Q: One acidic side chain dominates this site: a glutamate in a strand of the target, a fibronectin type III domain from Euteleosteomorpha, which draws several residues of a nanobody. Structures and binding outcomes alike come from computation here, not from measurement. These are the starting sequences, with each chain numbered straight through from its first residue.
Target: MTTLNVKWEPADGKVKEYKVFYVPAADGAAEAMETVAATATTTVLNGLLPDTLYTVSLVPVYEVGDGQKQSENGKTSKTG
Starting nanobody: EVQLVESGGGLVQAGGSLRLSCVASGINVRNNNLAWYRQPPGNERDWVATIHSRLVLEADSVKGRFTVSRDNAKNTLYLQMNSLEPEDTATYYCWDHNNKIWGQGTLVTVSS

Predicted complex (target, then binder):
């Protein structure tokens, strides 16, 4: 199992928390989600399949609702 | 025409640092989905990190040691590599996903 490191610039405004979504890009599987503190600008996604392309999305959460989603692809390392 | 030109590679001792540059032309680094890859000798090209908008993703193998950034005014993508290890020895390539274009690569050799 492998990991991905996610970093982001703080979103504008008063963020309550961030939602981080991730899913293998090819399979149409249900997205997994982590919530991280408003002060965070990084997190590590654990337990990922090796050598696999993931779509990772970041959503800032405000008191009034979710902000704009930003998504990107990253590929986990191979074993060996 | 889109071009990416890497530089900054060289020989460095384990534990050392290097900063790689990728100067772009024909695109704006602010807008494009850009990445660093590396190809260790005799191996496949491996993804290192991607930057797009405000989001950065990094491979597990470089967690906490490498930082990708960009300078929009100089139209340049950077890879700051710290705490280098011999397994980081590779040719490092800049990749523009939007145009499917590689740079020529810059060699990094980390000695023990």
């Amino acid at each position: 199992m492998t990991t991905l490191n996610v970093k982001w610039e703080p979103a504008d405004g008063k963020v309550k928390e961030y939602k981080v979504f991730y899913v293998p890009a090819a399979d149409g599987a249900a997205e997994a989600m982590e919530t991280v503190a408003a002060t965070a600008t990084t997190t590590v996604l654990n337990g990922l399949l090796p050598d696999t392309l993931y779509t990772v999305s970041l959503v800032p959460v405000y008191e009034v609702g979710d902000g704009q989603k930003q998504s990107e692809n990253g590929k986990t390392s191979k074993t060996g | 025409e889109v071009q990416l030109v890497e530089s900054g590679g060289g020989l460095v001792q384990a534990g050392g640092s290097l900063r790689l540059s990728c100067v772009a032309s024909g695109i704006n680094v602010r807008n494009n989905n850009l990445a660093w890859y590396r190809q260790p000798p005799g191996n496949e090209r491996d993804w290192v990190a991607t930057i797009h908008s405000r989001l950065v993703l990094e491979a597990d193998s470089v967690k906490g040691r490498f930082t990708v950034s960009r300078d929009n005014a100089k139209n340049t993508l950077y890879l700051q590599m710290n705490s280098l290890e011999p397994e980081d020895t590779a040719t490092y390539y800049c990749w523009d996903h939007n145009n499917k274009i590689w740079g020529q690569g810059t060699l990094v050799t980390v000695s023990s």
That glutamate is the target's E72. How does the starting design approach it?

A: Mostly through CDR2. The binder's T50, H52, L55 and L57 all lie against E72, and N33 in CDR1 hydrogen-bonds to it. Further along CDR2, R54 pairs backbone to backbone with the target's E9 and forms a salt bridge with D12, V56 pairs in the same way with K7, and E58 pairs with N5 while its acid group bridges to K7. In the framework, E44 forms a salt bridge with K78, W47 packs against L4, G74 and K75, and D60 and K63 reach T3, N5 and V44.

Q: Take L57M first. What does the leucine do before it is replaced?

A: L57, in CDR2, sits among the target's V6, V56, E72 and N73, so it fills a partly greasy spot. With methionine there, the design ranks far worse than the start, which remains the incumbent. The model no longer settles on a trustworthy placement, so there are no new contacts to read. Methionine is also hydrophobic, so greasiness alone is not enough; perhaps its longer, more flexible chain fills the space less well.

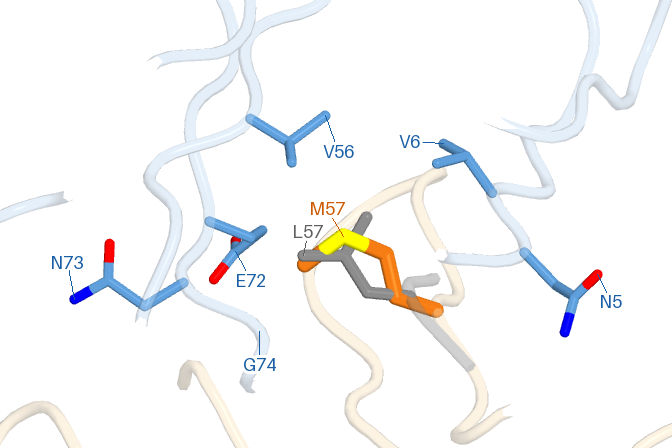
Close-up of L57M, with the old side chain in gray, the new one in orange and the target's N5, V6, V56, E72, N73 and G74 in blue. Here and below, any dashes link polar atoms that lie close in one sampled model; some don't hold up in repeat predictions, and the text doesn't count them.

Q: Next is H52G, also in CDR2. Histidine to glycine removes a whole side chain. What is at stake?

A: One contact: H52 packs against the target's E72. The design with G52 ranks better than the start and becomes the incumbent. G52 itself has only a marginal contact with E72, but the neighbouring T50 now hydrogen-bonds to the backbone of the target's N73. A likely reading is that losing the bulky ring relieves crowding.

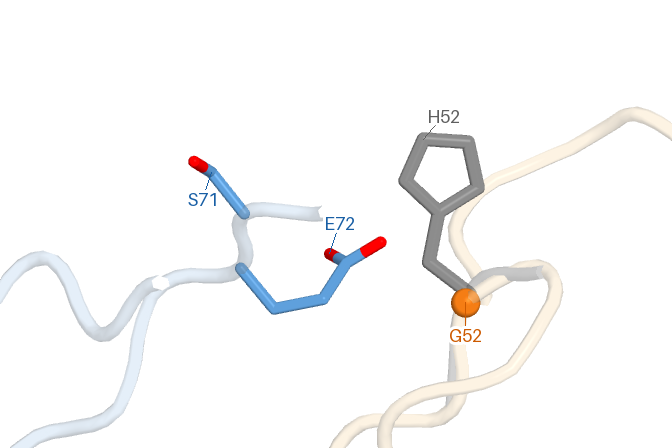
Close-up of H52G beside the target's S71 and E72.

Q: Now two substitutions together: G52H, which restores the histidine, and V56Y. What do the incumbent's residues touch?

A: G52 grazes E72, while V56 pairs backbone to backbone with the target's K7 and packs on it. Predicted affinity decreases sharply, and the incumbent stays. Yet the new side chains do find partners: H52 hydrogen-bonds to E72, and Y56 keeps the K7 pairing while adding packing and a hydrogen bond to E9. T50 loses its bond to N73. Added bulk at two neighbouring sites may strain the loop, but this design cannot say which substitution does the harm.

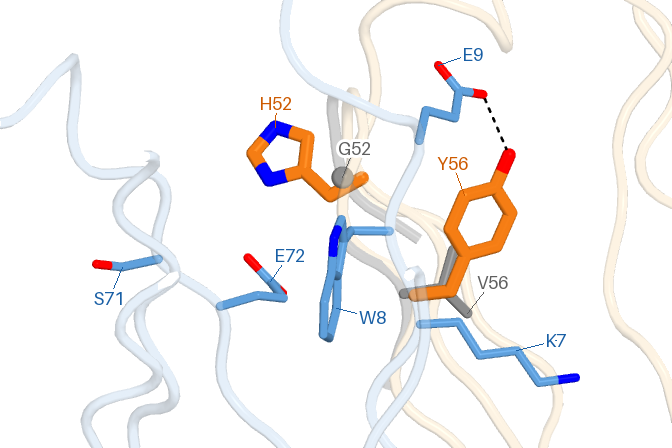
Close-up of G52H and V56Y, with the target's K7, W8, E9, S71 and E72.

Q: Then E58P, at the end of CDR2. What does the glutamate provide?

A: Three things: backbone pairing with the target's N5, packing on K7 and a salt bridge to K7. With proline, the design ranks far worse than the incumbent, which is kept. P58 only packs on N5. D60 and K63 pick up hydrogen bonds to N5, but E44 loses its salt bridge with K78. The probable cause is plain: proline has no backbone N–H to offer and no charge to set against the lysine.

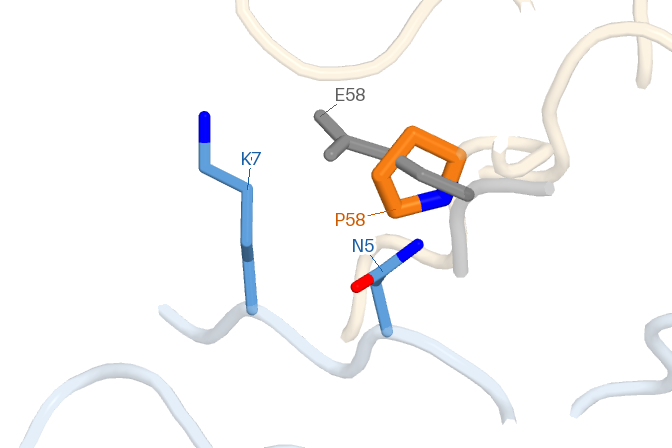
Close-up of E58P, with the target's N5 and K7.

Q: Another pair: V56I in CDR2 and H97N in CDR3. Does either old residue matter at the interface?

A: V56 does, through its backbone pairing and packing with the target's K7. H97 has no steady contact with the target. Together they make a design that ranks better, and it becomes the incumbent. I56 keeps the backbone pairing with K7, though the packing is not seen in this model, and N97 still touches nothing steadily. The contacts don't explain the gain, and the credit cannot be divided between the two.

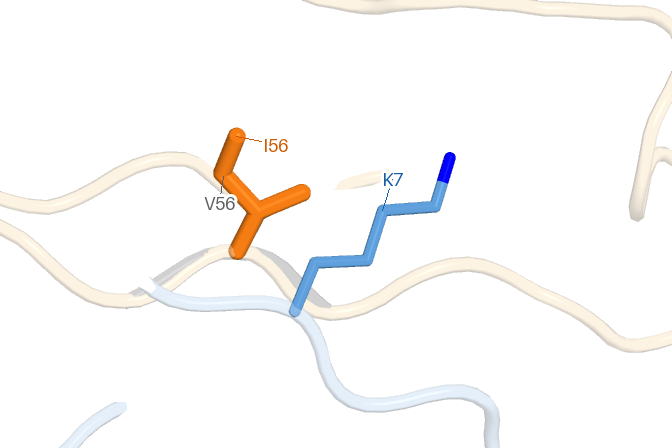
Close-up of V56I beside the target's K7.

Q: With I56 and N97 in place, G52H comes up again, this time alone. What happens?

A: G52 still has only its faint contact with E72. Computed binding goes down, so the glycine stays in the incumbent. H52 both packs on E72 and hydrogen-bonds to it, but N33 no longer packs on E72 and T50 again loses its bond to the backbone of N73. The histidine seems to win its own contacts at its neighbours' expense, probably because of its size.

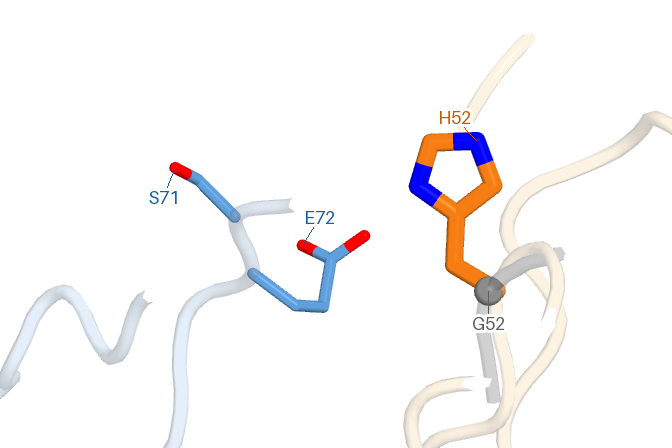
Close-up of G52H, with the target's S71 and E72.

Q: What about R54W? Arginine to tryptophan trades a positive charge for a large aromatic ring.

A: In the incumbent, R54 pairs backbone to backbone with the target's E9, packs on it and hydrogen-bonds to the backbone of P10. The tryptophan design ranks worse, and the incumbent holds. W54 keeps the E9 pairing and packs on E9 and Q70, but the bond to P10 disappears, along with N33's packing on E72 and S53's hydrogen bond to Q70. This stretch of the target carries two acids, E9 and D12, so a positive side chain probably suits it better than a neutral ring.

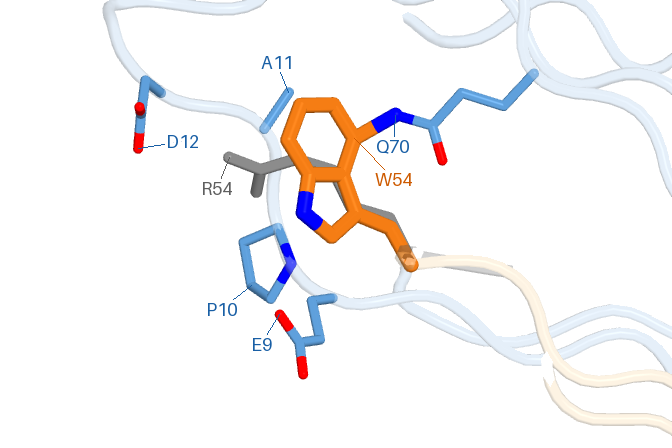
Close-up of R54W, with the target's E9, P10, A11, D12 and Q70.

Q: Move one along, to L55E. What is the leucine resting on?

A: On the target's S71 and E72. With glutamate in its place, predicted affinity decreases by a wide margin, and the incumbent is unchanged. The model gives no dependable placement, so E55 has no contacts to describe. Setting a second negative charge near E72 is a likely source of repulsion.

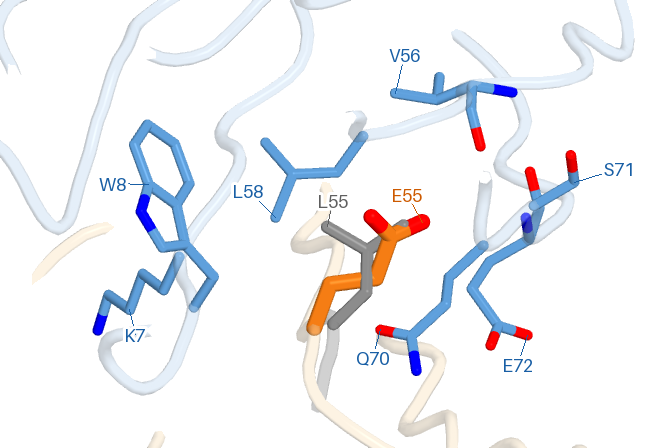
Close-up of L55E, with the target's K7, W8, V56, L58, Q70, S71 and E72.

Q: And L55Y combined with I56D?

A: L55 has the same footing on S71 and E72, and I56 pairs backbone to backbone with the target's K7. The double substitution ranks far worse than the incumbent, which carries on. Neither Y55 nor D56 can be placed reliably. Tyrosine brings bulk and a polar group where leucine was, and aspartate puts a charge where isoleucine was; either could be responsible, and nothing here separates them.

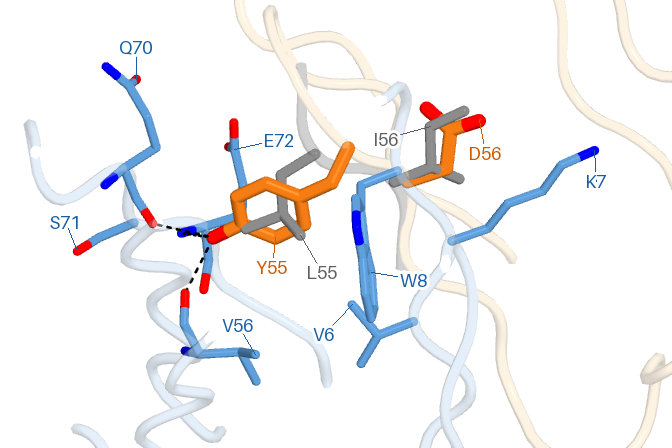
Close-up of L55Y and I56D, with the target's V6, K7, W8, V56, Q70, S71 and E72.

Q: Next, L55W together with A59S. What does A59 add to the picture?

A: Its backbone hydrogen-bonds to the target's N5, while L55 again covers S71 and E72. Here too computed binding goes down steeply, leaving the incumbent as it was. The model is unsure of the whole arrangement, so neither W55 nor S59 has contacts that can be trusted. Tryptophan is hydrophobic like leucine but much larger, so size may be the trouble, though the serine has not been ruled out.

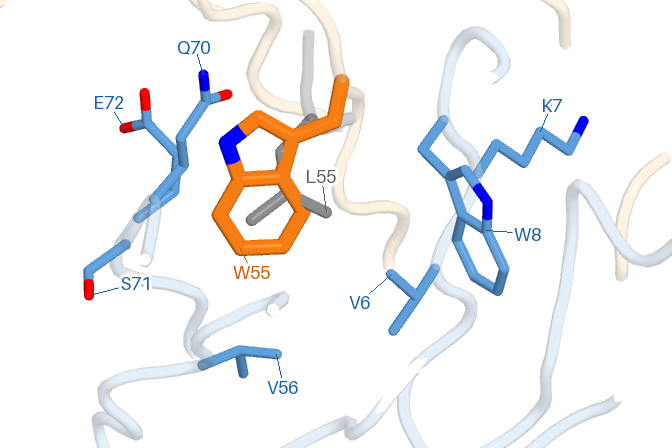
Close-up of L55W, with the target's V6, K7, W8, V56, Q70, S71 and E72.

Q: Back to position 52 with G52A, the smallest side chain that can be added. Is there much to lose?

A: On paper, only the glancing contact with E72. Even so, the alanine design ranks far worse, and G52 remains in the incumbent. No confident complex emerges, so the lost contacts cannot be traced. Perhaps the loop needs glycine's freedom or lack of a side chain, but the size of the drop is more than the contacts explain.

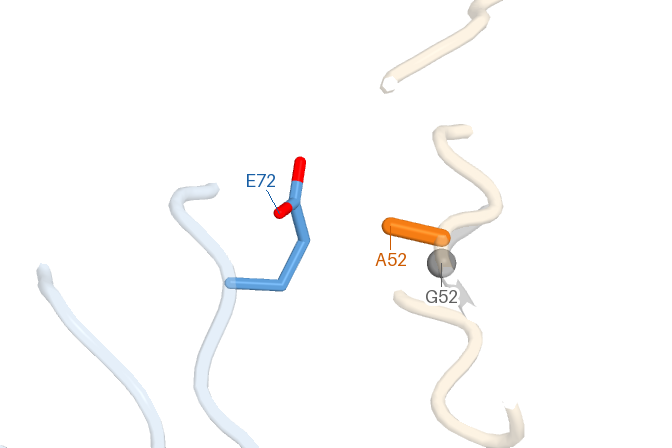
Close-up of G52A beside the target's E72.

Q: L55Q keeps a medium-sized side chain but makes it polar. How does it compare with leucine on S71 and E72?

A: It ranks far worse, and the incumbent keeps L55. This time the model does show contacts, and there are plenty: Q55 packs on the target's V6 and E72 and hydrogen-bonds to the backbones of the target's V56 and Q70. Meanwhile N33 and T50 both stop packing on E72. More hydrogen bonds do not bring a better rank here, possibly because a polar amide is a poor substitute for leucine's greasy surface.

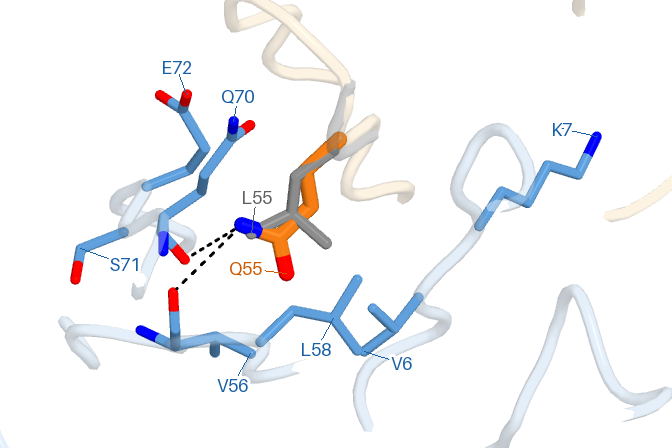
Close-up of L55Q, with the target's V6, K7, V56, L58, Q70, S71 and E72.

Q: Now E58N. The glutamate pairs with N5 and bridges to K7; what does asparagine keep?

A: It keeps the backbone pairing with the target's N5, and its backbone makes a further hydrogen bond to that residue. Still, the design ranks worse than the incumbent, which stands. Both the packing on K7 and the salt bridge are gone. Asparagine is neutral, so it cannot answer the lysine's charge, which is the likeliest reason for the drop.

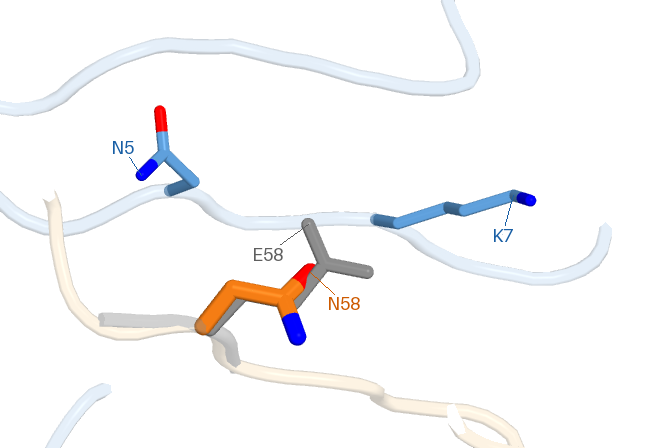
Close-up of E58N, with the target's N5 and K7.

Q: I51F lies deeper in CDR2. Does I51 reach the target at all?

A: Only just, at E72. With phenylalanine the predicted affinity decreases, and I51 stays in the incumbent. F51 has no steady contact with the target. So little is lost at the interface that the contacts hardly account for the result; the larger ring may disturb the binder's own packing.

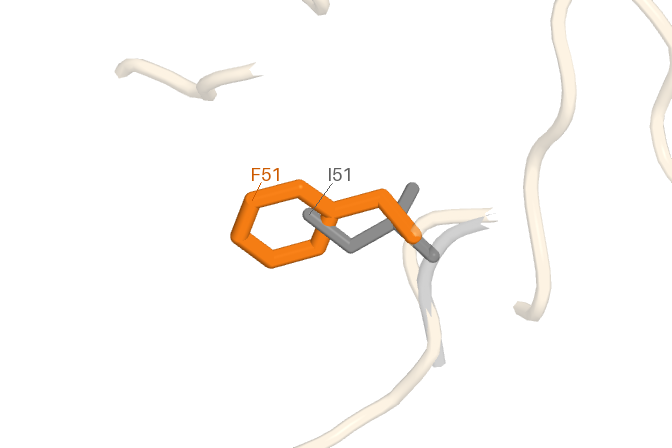
Close-up of I51F, where no target residue is close enough to be drawn.

Q: In CDR1, N33S swaps an amide for a small hydroxyl. What is N33 doing by now?

A: It packs against the target's E72, without the hydrogen bond it had in the starting design. The serine design ranks better and becomes the incumbent. S33 hydrogen-bonds to E72. A compact hydroxyl beside an acid is a sensible match, and that may be what helps.

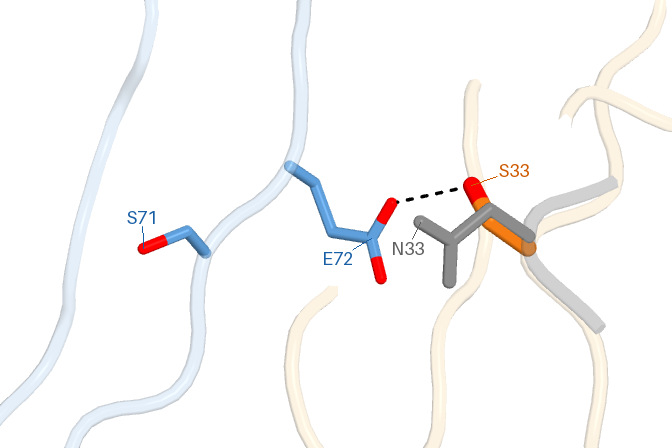
Close-up of N33S, with the target's S71 and E72.

Q: With S33 carried forward, consider G52F and E58D together. What do they replace?

A: The glycine's slight contact with E72, and the glutamate's pairing with N5 and its packing and salt bridge with K7. The pair ranks far worse, so the incumbent is retained. F52 packs on E72, and D58 keeps both the N5 pairing and the K7 salt bridge while adding contacts to N5. T50, however, loses its bond to the backbone of N73. The bulky ring at 52 is a reasonable suspect, but the shorter acid may share the blame.

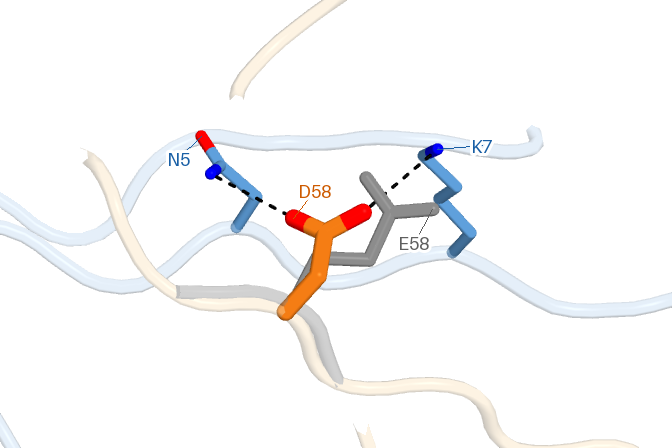
Close-up of E58D, with the target's N5 and K7.

Q: Which design stands at the end, and how does it differ from the start?

A: It is the one that gained N33S, on top of H52G, V56I and H97N. It ranks far better than the starting design, and its modelled interface is confident. S33 and T50 hold E72, with T50 also bonded to the backbone of N73, and R54 has its salt bridge to the target's D12.
Final nanobody: EVQLVESGGGLVQAGGSLRLSCVASGINVRNNSLAWYRQPPGNERDWVATIGSRLILEADSVKGRFTVSRDNAKNTLYLQMNSLEPEDTATYYCWDNNNKIWGQGTLVTVSS

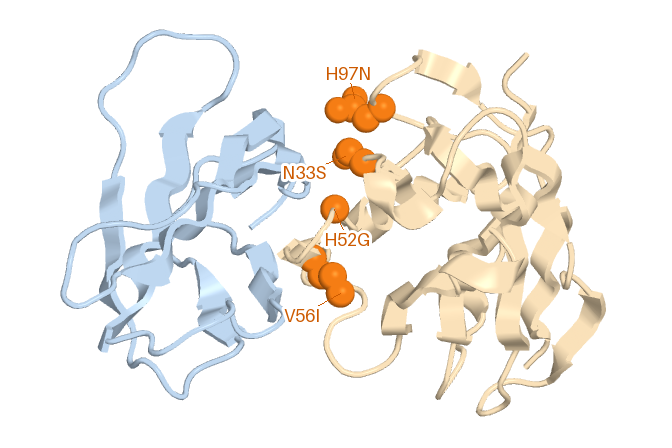
The whole final complex, with the target in pale blue, the binder in pale orange and the side chains that differ from the start as orange spheres.

Q: So what does this target want from a binder?

A: The predictions favor a CDR2 that lies snugly along the target's strands, with hydrophobic side chains in the middle and charges at the ends. At 55, they favor leucine over S71 and E72: glutamate and glutamine each do far worse alone, as do tyrosine and tryptophan in pairs. At 57, leucine is preferred to methionine, the only alternative tried.

Position 52 is best left as glycine. Histidine and alanine each rank worse alone, and phenylalanine does so alongside E58D. A new contact with E72 is no bargain if it costs T50 its bond to N73.

For charge, the predictions favor glutamate at 58, facing K7. Proline and asparagine lose that salt bridge and rank worse; aspartate keeps it, but was tried only with G52F. Arginine at 54 suits the acidic stretch around E9 and D12 better than tryptophan does. At 33, a small hydroxyl facing E72 is preferred to asparagine.

Isoleucine at 56 belongs to a winning pair, so its own value is unproven, as is that of N97. At 51, isoleucine outranks phenylalanine for reasons the contacts leave unclear. E44, W47, D60 and K63 also touch the target, but no substitution tests them. Above all, the predictions advise against adding bulk or polar groups along the middle of CDR2 merely to collect more contacts.